Side-chain substitutions in a nanobody designed against MYLIP-A

The site on the zebrafish E3 ubiquitin-protein ligase MYLIP-A poses a mixed chemical problem. A strand offers backbone hydrogen bonds, while the helices beside it present aromatic, aliphatic and charged side chains. A binder has to cover the nonpolar surface without leaving buried polar groups unpaired. All structures here, and all gains, losses and ties, are computed rather than measured.

Target sequence: MLCHVTRPDAVVMEIEVDAKANGEDCLNKVCRKLGIIEVDYFGLQFSGSKGENLWLNLRNRISQQMDNLTPCRLRLRVKFFVEPHLILQEQTRHLFFMHVKEDLHRGHLRMCSEQAQELSALLAQAEFGDYNQNTAKYWYTELCGSEPNQTTINSIIAKHKALEGLSQASVEYQALQLVSSLEHYGVEWHWARDAEAQRLAIGVGPEGIAICRDDFSLVNRISYPIIQIATQSGKSVYLTVTKESSDSVVLLFKLISNRAASGLYRAITETHAFYRCDT

Starting nanobody: EVKLVESGGGLVQPGGSLRLSCAASGFTFSDSTMSWYRQTPGKQRDLVADIDSIGSTKYADSVKGRFTISRDNTKNTVYLQMNSLKPEDTAVYYCTTDESTYLFLEGTETYYWGQGTQVTVSS

Computed backbone of the complex, before any changes:
């Protein structure tokens, strides 16, 4: 069975696996080709028939999870984000960096203009090296996705010049440190509806769950220690949470499909299992 | 408590037919996706067919055109009609639902399976 695995930098890898291979078999082959031994941070994503963005279940056969197998189209993504200092391999940090770079290019990172200019300078040093006045404007336009104004360009130039002589690995690490300080670092977002059919954005992160309106305004934040039970049934995910009085309340999230509901359920349970320590 | 009880298995000659039933209780059956899996000794369970809450079906390639999954929401029962049976269809058949439960204190997950029903196709 042939898999087309797209890296965070849009480069496609061709991976051959047995017809009965599990998701783990494919992920291990991808990581081996990339020289990655820290496999546990990564997963493989695919698109559902209703436009869902789904994680391949690593314990199950690939052929049982996907609608199209000729070829099997997968995306290598960081599934679990950690503080950059916890990452052991430079190659693992490079893949985290490529993921972050793609998220910036797509406009998925929220930051103030100062942070965006600092990140742009770090990206330019990583990709193009030391500041070069003959080509710098071209570099910053490519990285930002649109032409910045002159004041922004001058700020990026100043920051880029300060990075002179730093290695690619050094500035990639600094970029990850910057991004790791942002609100919602390591948060995975899912669209759902509440019991009254109001649209919600559900953020699943290392410490718990953020329940937001469709404009991302916070409605509630639930830490894992107060969650007793998660249940997935049909298109629904139920969370039983402990109130201050030790009573329980059940929260309902309805998603567009059973696969989407399974996706939210797995995001919550697998994130909890990954980041759990003294429980 | 979620319970799934399979029935209707047995011994049949190649080319024969069987109808499996799975009686379900302990969850909202009409909202669930119900599935049939099969397992031969020493191998993983393989998906045979599933049916979602609105009646949409999916089949493994090896059974398309021979097997039909159906549901009766008034009886909380899912069926597998198996026609043109082959020796390769010999397995234990399991019913399952997409209901899953995770206990945060223990970090443990529960999936729900029936006990299985044996189907044997031999000449």
């Amino acid at each position: 069975m042939l898999c087309h695995v797209t890296r965070p930098d849009a480069v496609v890898m061709e991976i051959e696996v047995d017809a009965k291979a599990n998701g783990e078999d494919c992920l291990n082959k991808v990581c081996r080709k990339l020289g990655i031994i820290e496999v546990d941070y990564f997963g493989l994503q695919f698109s559902g028939s209703k436009g869902e963005n789904l994680w391949l279940n690593l314990r199950n056969r690939i052929s049982q999870q996907m609608d199209n197998l000729t070829p099997c189209r997968l995306r290598l993504r960081v599934k679990f984000f950690v503080e950059p200092h916890l990452i052991l391999q430079e190659q693992t940090r490079h893949l985290f960096f490529m993921h972050v770079k793609e998220d910036l290019h797509r406009g998925h990172l929220r930051m103030c203009s100062e942070q965006a200019q600092e990140l742009s300078a770090l990206l330019a040093q990583a990709e193009f090296g030391d500041y070069n006045q003959n080509t710098a404007k071209y570099w910053y336009t490519e990285l930002c996705g649109s032409e910045p104004n002159q004041t922004t360009i001058n700020s990026i130039i100043a920051k880029h010049k300060a990075l002179e002589g730093l290695s690619q690995a050094s500035v990639e690490y600094q970029a990850l440190q910057l991004v790791s300080s942002l609100e919602h670092y390591g948060v995975e977002w899912h669209w759902a509806r509440d019991a009254e059919a109001q649209r919600l954005a559900i953020g699943v992160g290392p410490e718990g769950i953020a329940i937001c309106r469709d404009d991302f305004s916070l409605v509630n934040r639930i830490s894992y220690p107060i969650i007793q039970i998660a249940t997935q049934s049909g298109k629904s995910v139920y969370l039983t949470v402990t109130k201050e009085s030790s009573d329980s309340v059940v929260l309902l999230f309805k998603l567009i499909s059973n696969r989407a509901a399974s996706g939210l359920y797995r995001a919550i349970t697998e994130t909890h299992a990954f980041y759990r320590c003294d429980t | 408590e979620v319970k799934l009880v399979e029935s209707g298995g047995g011994l049949v000659q190649p080319g024969g037919s069987l109808r499996l039933s799975c009686a379900a209780s302990g969850f909202t059956f009409s909202d669930s996706t119900m599935s049939w899996y099969r397992q031969t000794p020493g191998k993983q369970r393989d998906l045979v067919a599933d049916i979602d809450s609105i009646g949409s079906t999916k089949y493994a390639d090896s059974v398309k055109g021979r097997f039909t999954i159906s549901r009766d929401n008034t009886k909380n029962t899912v069926y597998l009609q198996m026609n043109s049976l082959k020796p390769e269809d010999t397995a234990v058949y399991y019913c399952t639902t997409d209901e899953s439960t995770y206990l945060f204190l223990e970090g443990t997950e529960t999936y729900y399976w029936g006990q299985g029903t044996q189907v044997t196709v031999s000449s």

Numbering runs sequentially along each chain and follows no antibody scheme. At the start, the binder's third complementarity-determining region (CDR3) lies along the target strand, with S100, Y102 and F104 forming backbone hydrogen bonds to target Q232, A230 and Q228, respectively. Each mutant is made from and compared with the template, the best design so far.

The first mutant, E109F, replaces a CDR3 glutamate that lies against target Y265 and hydrogen bonds to it. Predicted binding is about the same, and the template stays. Phenylalanine contacts target Y265 and T269, so added packing may offset the lost hydrogen bond.

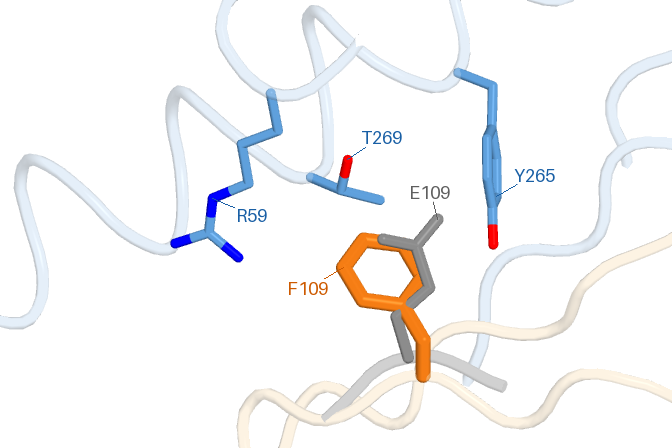
E109F is shown with the old side chain in gray, the new one in orange, and target R59, Y265 and T269 in blue. In every panel, a dashed line is a polar contact in that particular model; the text counts only contacts that most of the models share.

S100H changes a serine that pairs with the backbone of target Q232 and touches Y265. The mutant ranks level with the template and is not kept. Histidine preserves these contacts and adds packing and a hydrogen bond to Q232, apparently for little net benefit.

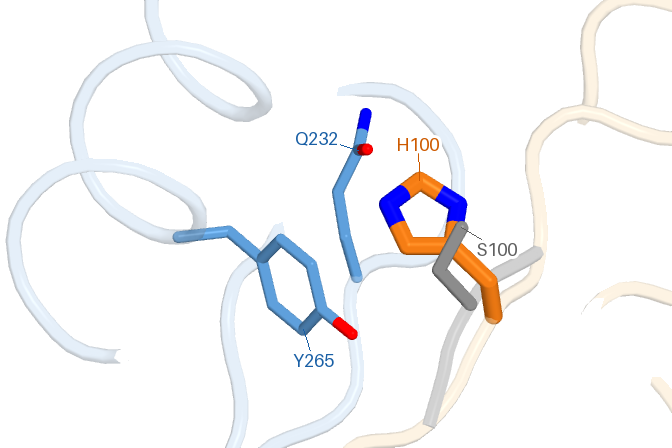
S100H is shown with target Q232 and Y265.

F104L alters a CDR3 phenylalanine that nestles among target Y224, I227, Q228, I229, A230, I268 and H272. Predicted affinity is lower, so phenylalanine stays. The model cannot place this mutant reliably, leaving its contacts unknown. Leucine probably fills the largely hydrophobic pocket between strand and helices less well than a flat ring.

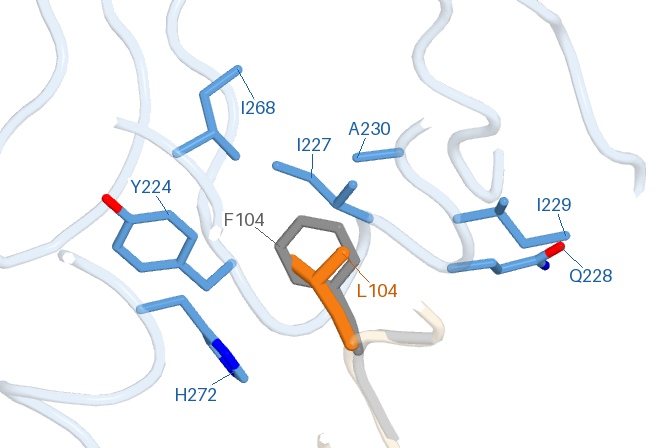
F104L is shown among target residues including Y224, I229, I268 and H272.

S100R returns to the serine beside target Q232 and Y265. The modelled interface improves, and this mutant becomes the template. Arginine retains the backbone pairing and Y265 contact and adds hydrogen bonds to target Q232 and S262. A long, flexible side chain may suit the span from strand to helix.

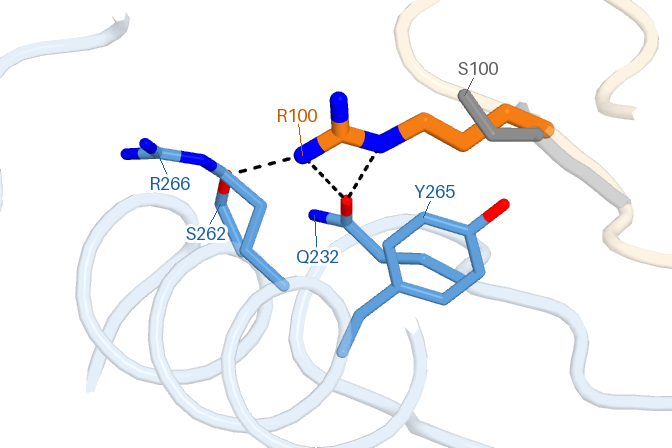
S100R is shown with target Q232, S262, Y265 and R266.

F27L+R100W+F104W changes a CDR1 residue that grazes target S233, the arginine bonded to target Q232 and S262, and the pocket phenylalanine. Predicted binding is far weaker, and the template is unchanged. No dependable bound structure emerges. Tryptophan may be too bulky at either CDR3 position, but the loss cannot be assigned to one substitution.

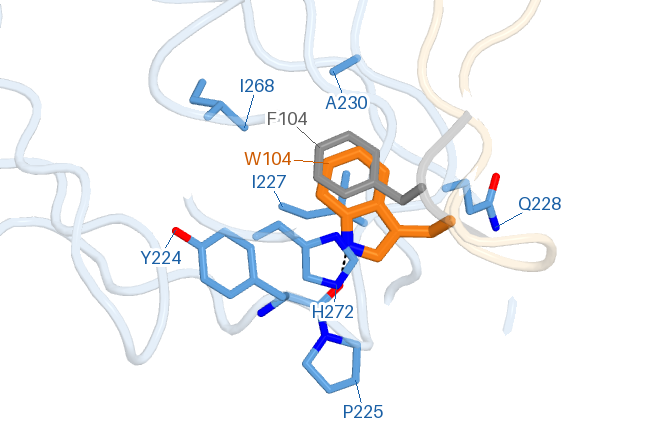
F104W is shown among target residues including Y224, I227, I268 and H272.

I54E+L103T+L105D replaces CDR2 I54, which has no lasting target contact, L103, which rests on target I229, and L105, which only brushes target R276. The mutant ranks higher, and all three substitutions are carried forward. Binder E54 forms salt bridges with target K50 and K235, T103 still touches I229, and D105 has no steady partner. Binder T101 also gains contact with I229. Charge pairing and less exposed hydrophobic surface are both plausible causes, though the substitutions are not tested separately.

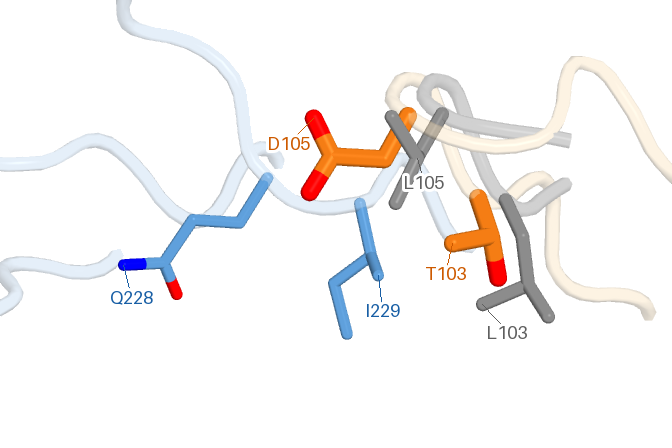
L103T and L105D are shown with target Q228 and I229.

R100M exchanges the arginine that hydrogen bonds to target Q232 and S262 and leans on Y265. Predicted affinity is essentially unchanged, so arginine remains. Methionine keeps the backbone pairing and lies against Q232 and Y265 without the side-chain hydrogen bonds. Length and flexibility may therefore matter more than charge, although new salt bridges from binder E109 to target R59 and R266 could be compensating.

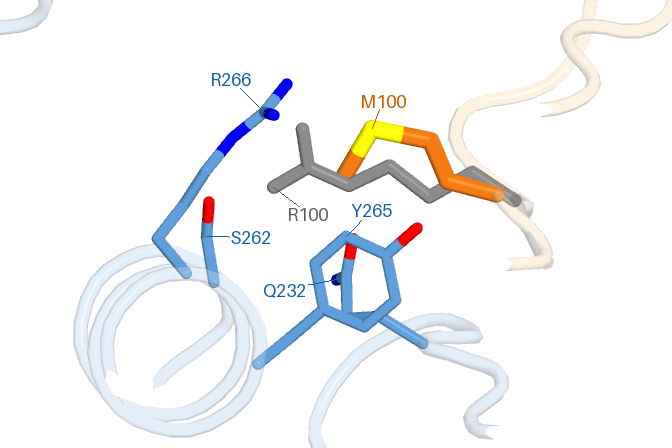
R100M is shown beside target Q232, S262, Y265 and R266.

In E99Y, the residue replaced is a CDR3 glutamate that touches target S233 and hydrogen bonds to it. By the model, this mutant is more likely to bind, and it takes over as the template. Tyrosine gives up the hydrogen bond but covers both target T231 and S233, while binder T101 trades a hydrogen bond to T231 for packing. A broad ring seems to fit this face of the strand.

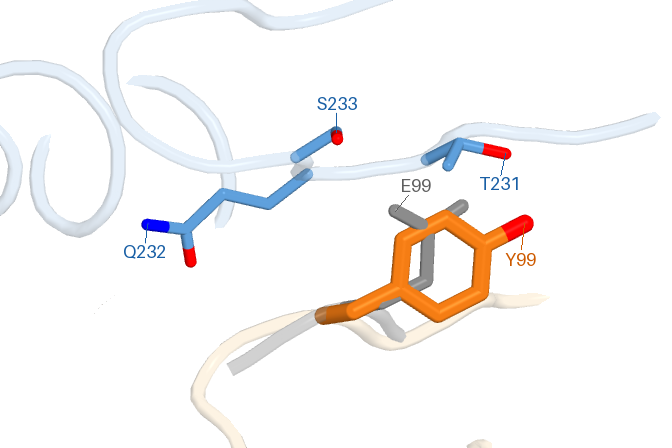
E99Y is shown with target T231, Q232 and S233.

F104T substitutes threonine for the ring in the pocket lined by target Y224, I229, I268 and their neighbors. The modelled interface deteriorates, and the substitution is dropped. Threonine hydrogen bonds to the backbone of target I227 and Q228, but its packing extends only to I227 and H272. Polar contacts apparently cannot make up for an underfilled pocket.

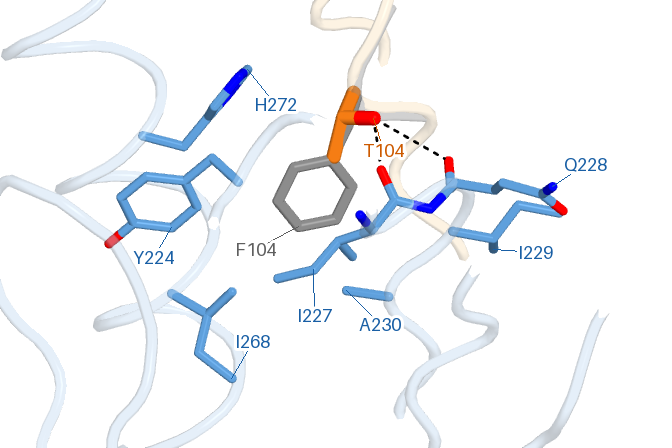
F104T is shown among target residues including Y224, I227, Q228 and H272.

S32Q lengthens a CDR1 serine in only marginal contact with target S233 and G234. The ranking hardly moves, and the template stands. Glutamine sits against S233 and hydrogen bonds to it and to the G234 backbone. The cost of ordering a flexible side chain may cancel these gains.

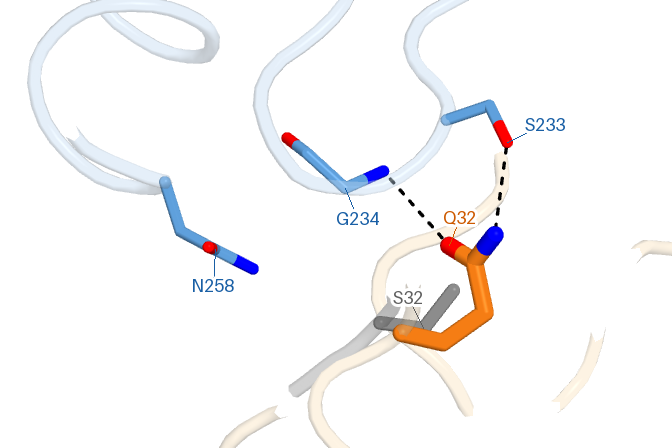
S32Q is shown with target S233, G234 and N258.

S32N places a shorter amide at the same serine, on the fringe of target S233 and G234. Predicted binding is stronger, and N32 joins the template. Asparagine makes the same contacts as glutamine, so contacts alone do not explain the difference. It may reach these partners with less loss of freedom.

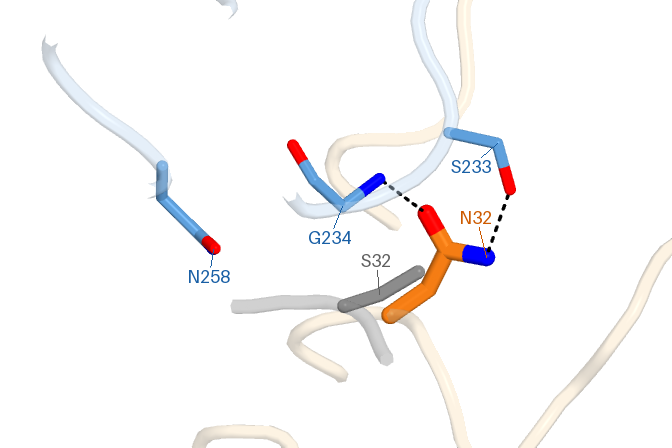
S32N is shown beside target S233, G234 and N258.

Y99H changes the tyrosine lying across target T231 and S233. This mutant ranks lower and is set aside. Histidine touches and hydrogen bonds to S233 but no longer reaches T231. Other losses include the links from binder E54 to target K235 and from binder D98 to target N258. The smaller ring probably covers the strand less effectively.

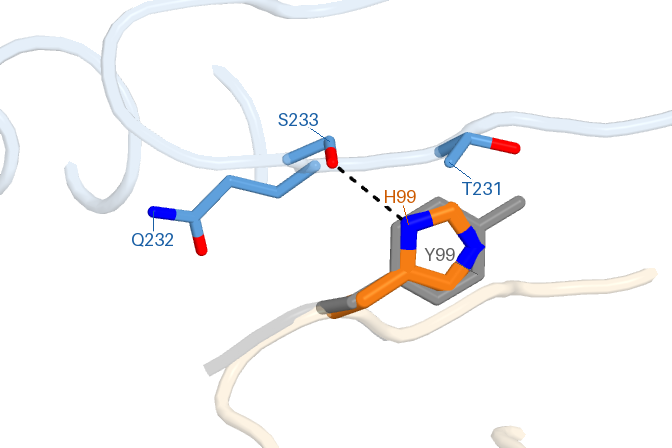
Y99H is shown with target T231, Q232 and S233.

Y99Q puts glutamine in place of that same ring over target T231 and S233. Predicted affinity is lower, and tyrosine is retained. Glutamine touches both residues and hydrogen bonds to S233, but binder N32 loses its bond to target G234 and the contacts of binder T101 rearrange. Simply reaching both residues seems insufficient, which points to the value of tyrosine's broad, rigid face.

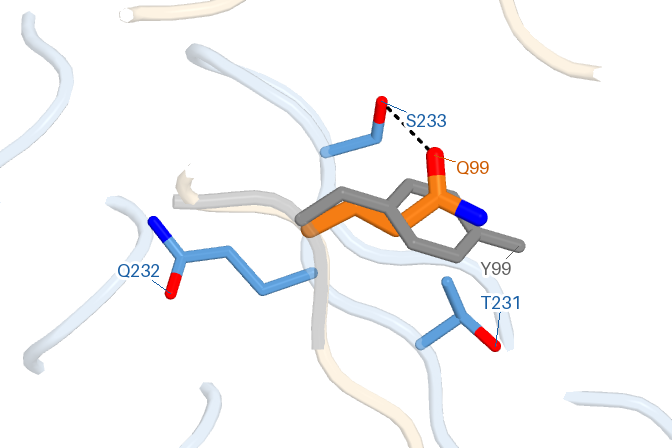
Y99Q is shown beside target T231, Q232 and S233.

N32Y+T33Q+R100H alters the asparagine bonded to target S233 and G234, a CDR1 threonine that skims target N258, and the arginine bonded to target Q232 and S262. The modelled interface deteriorates sharply, and none of the substitutions is kept. Binder Y32 touches S233 without hydrogen bonding, Q33 finds no stable partner, and H100 still contacts target Y265 but bonds through backbone to T231 instead of pairing with Q232. Disturbed strand pairing and the lost CDR1 hydrogen bonds may both contribute, but their shares cannot be separated.

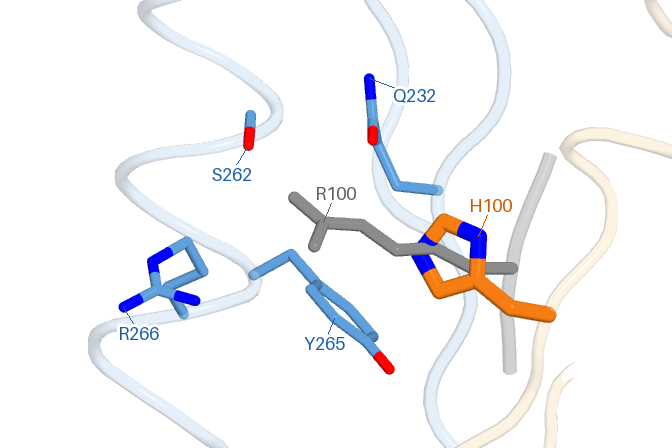
R100H is shown with target Q232, S262, Y265 and R266.

The best design overall is S32N+I54E+E99Y+S100R+L103T+L105D. It ranks far higher than the start, and its interface is predicted with confidence.

Final sequence: EVKLVESGGGLVQPGGSLRLSCAASGFTFSDNTMSWYRQTPGKQRDLVADIDSEGSTKYADSVKGRFTISRDNTKNTVYLQMNSLKPEDTAVYYCTTDYRTYTFDEGTETYYWGQGTQVTVSS

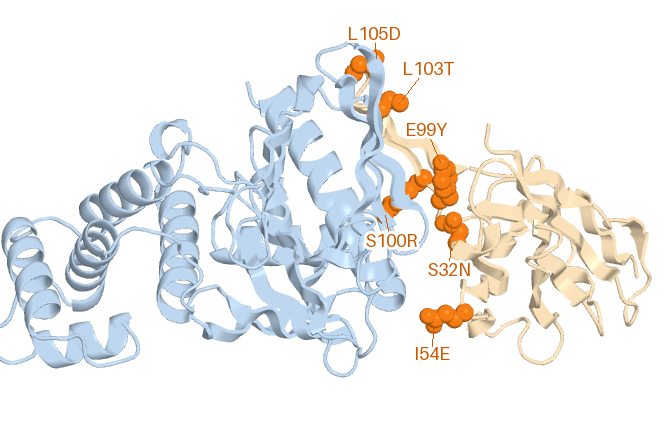
The final complex is shown with the target in pale blue, the binder in pale orange, and side chains that differ from the start as orange spheres.

For this target, the predictions favor a CDR3 whose backbone pairs with the strand through binder positions 100, 102 and 104. Phenylalanine is the best residue tried at 104, where it fills the hydrophobic pocket. Position 100 suits a long, flexible side chain such as arginine or methionine, and position 99 suits a broad tyrosine ring over target T231 and S233. Binder Y102 lies against target Y265, T269 and H272, although no mutant tests it, and position 109 tolerates either glutamate or phenylalanine. Outside CDR3, the predictions favor a short amide at binder position 32. Glutamate at 54, facing target K235, is supported only in combination with binder T103 and D105. They disfavor smaller side chains at 104, histidine or glutamine at 99, and the combinations that bring rings to 100 while enlarging 32 or 104. Extra hydrogen bonds alone do not reliably raise predicted affinity, and side-chain fit appears to matter more.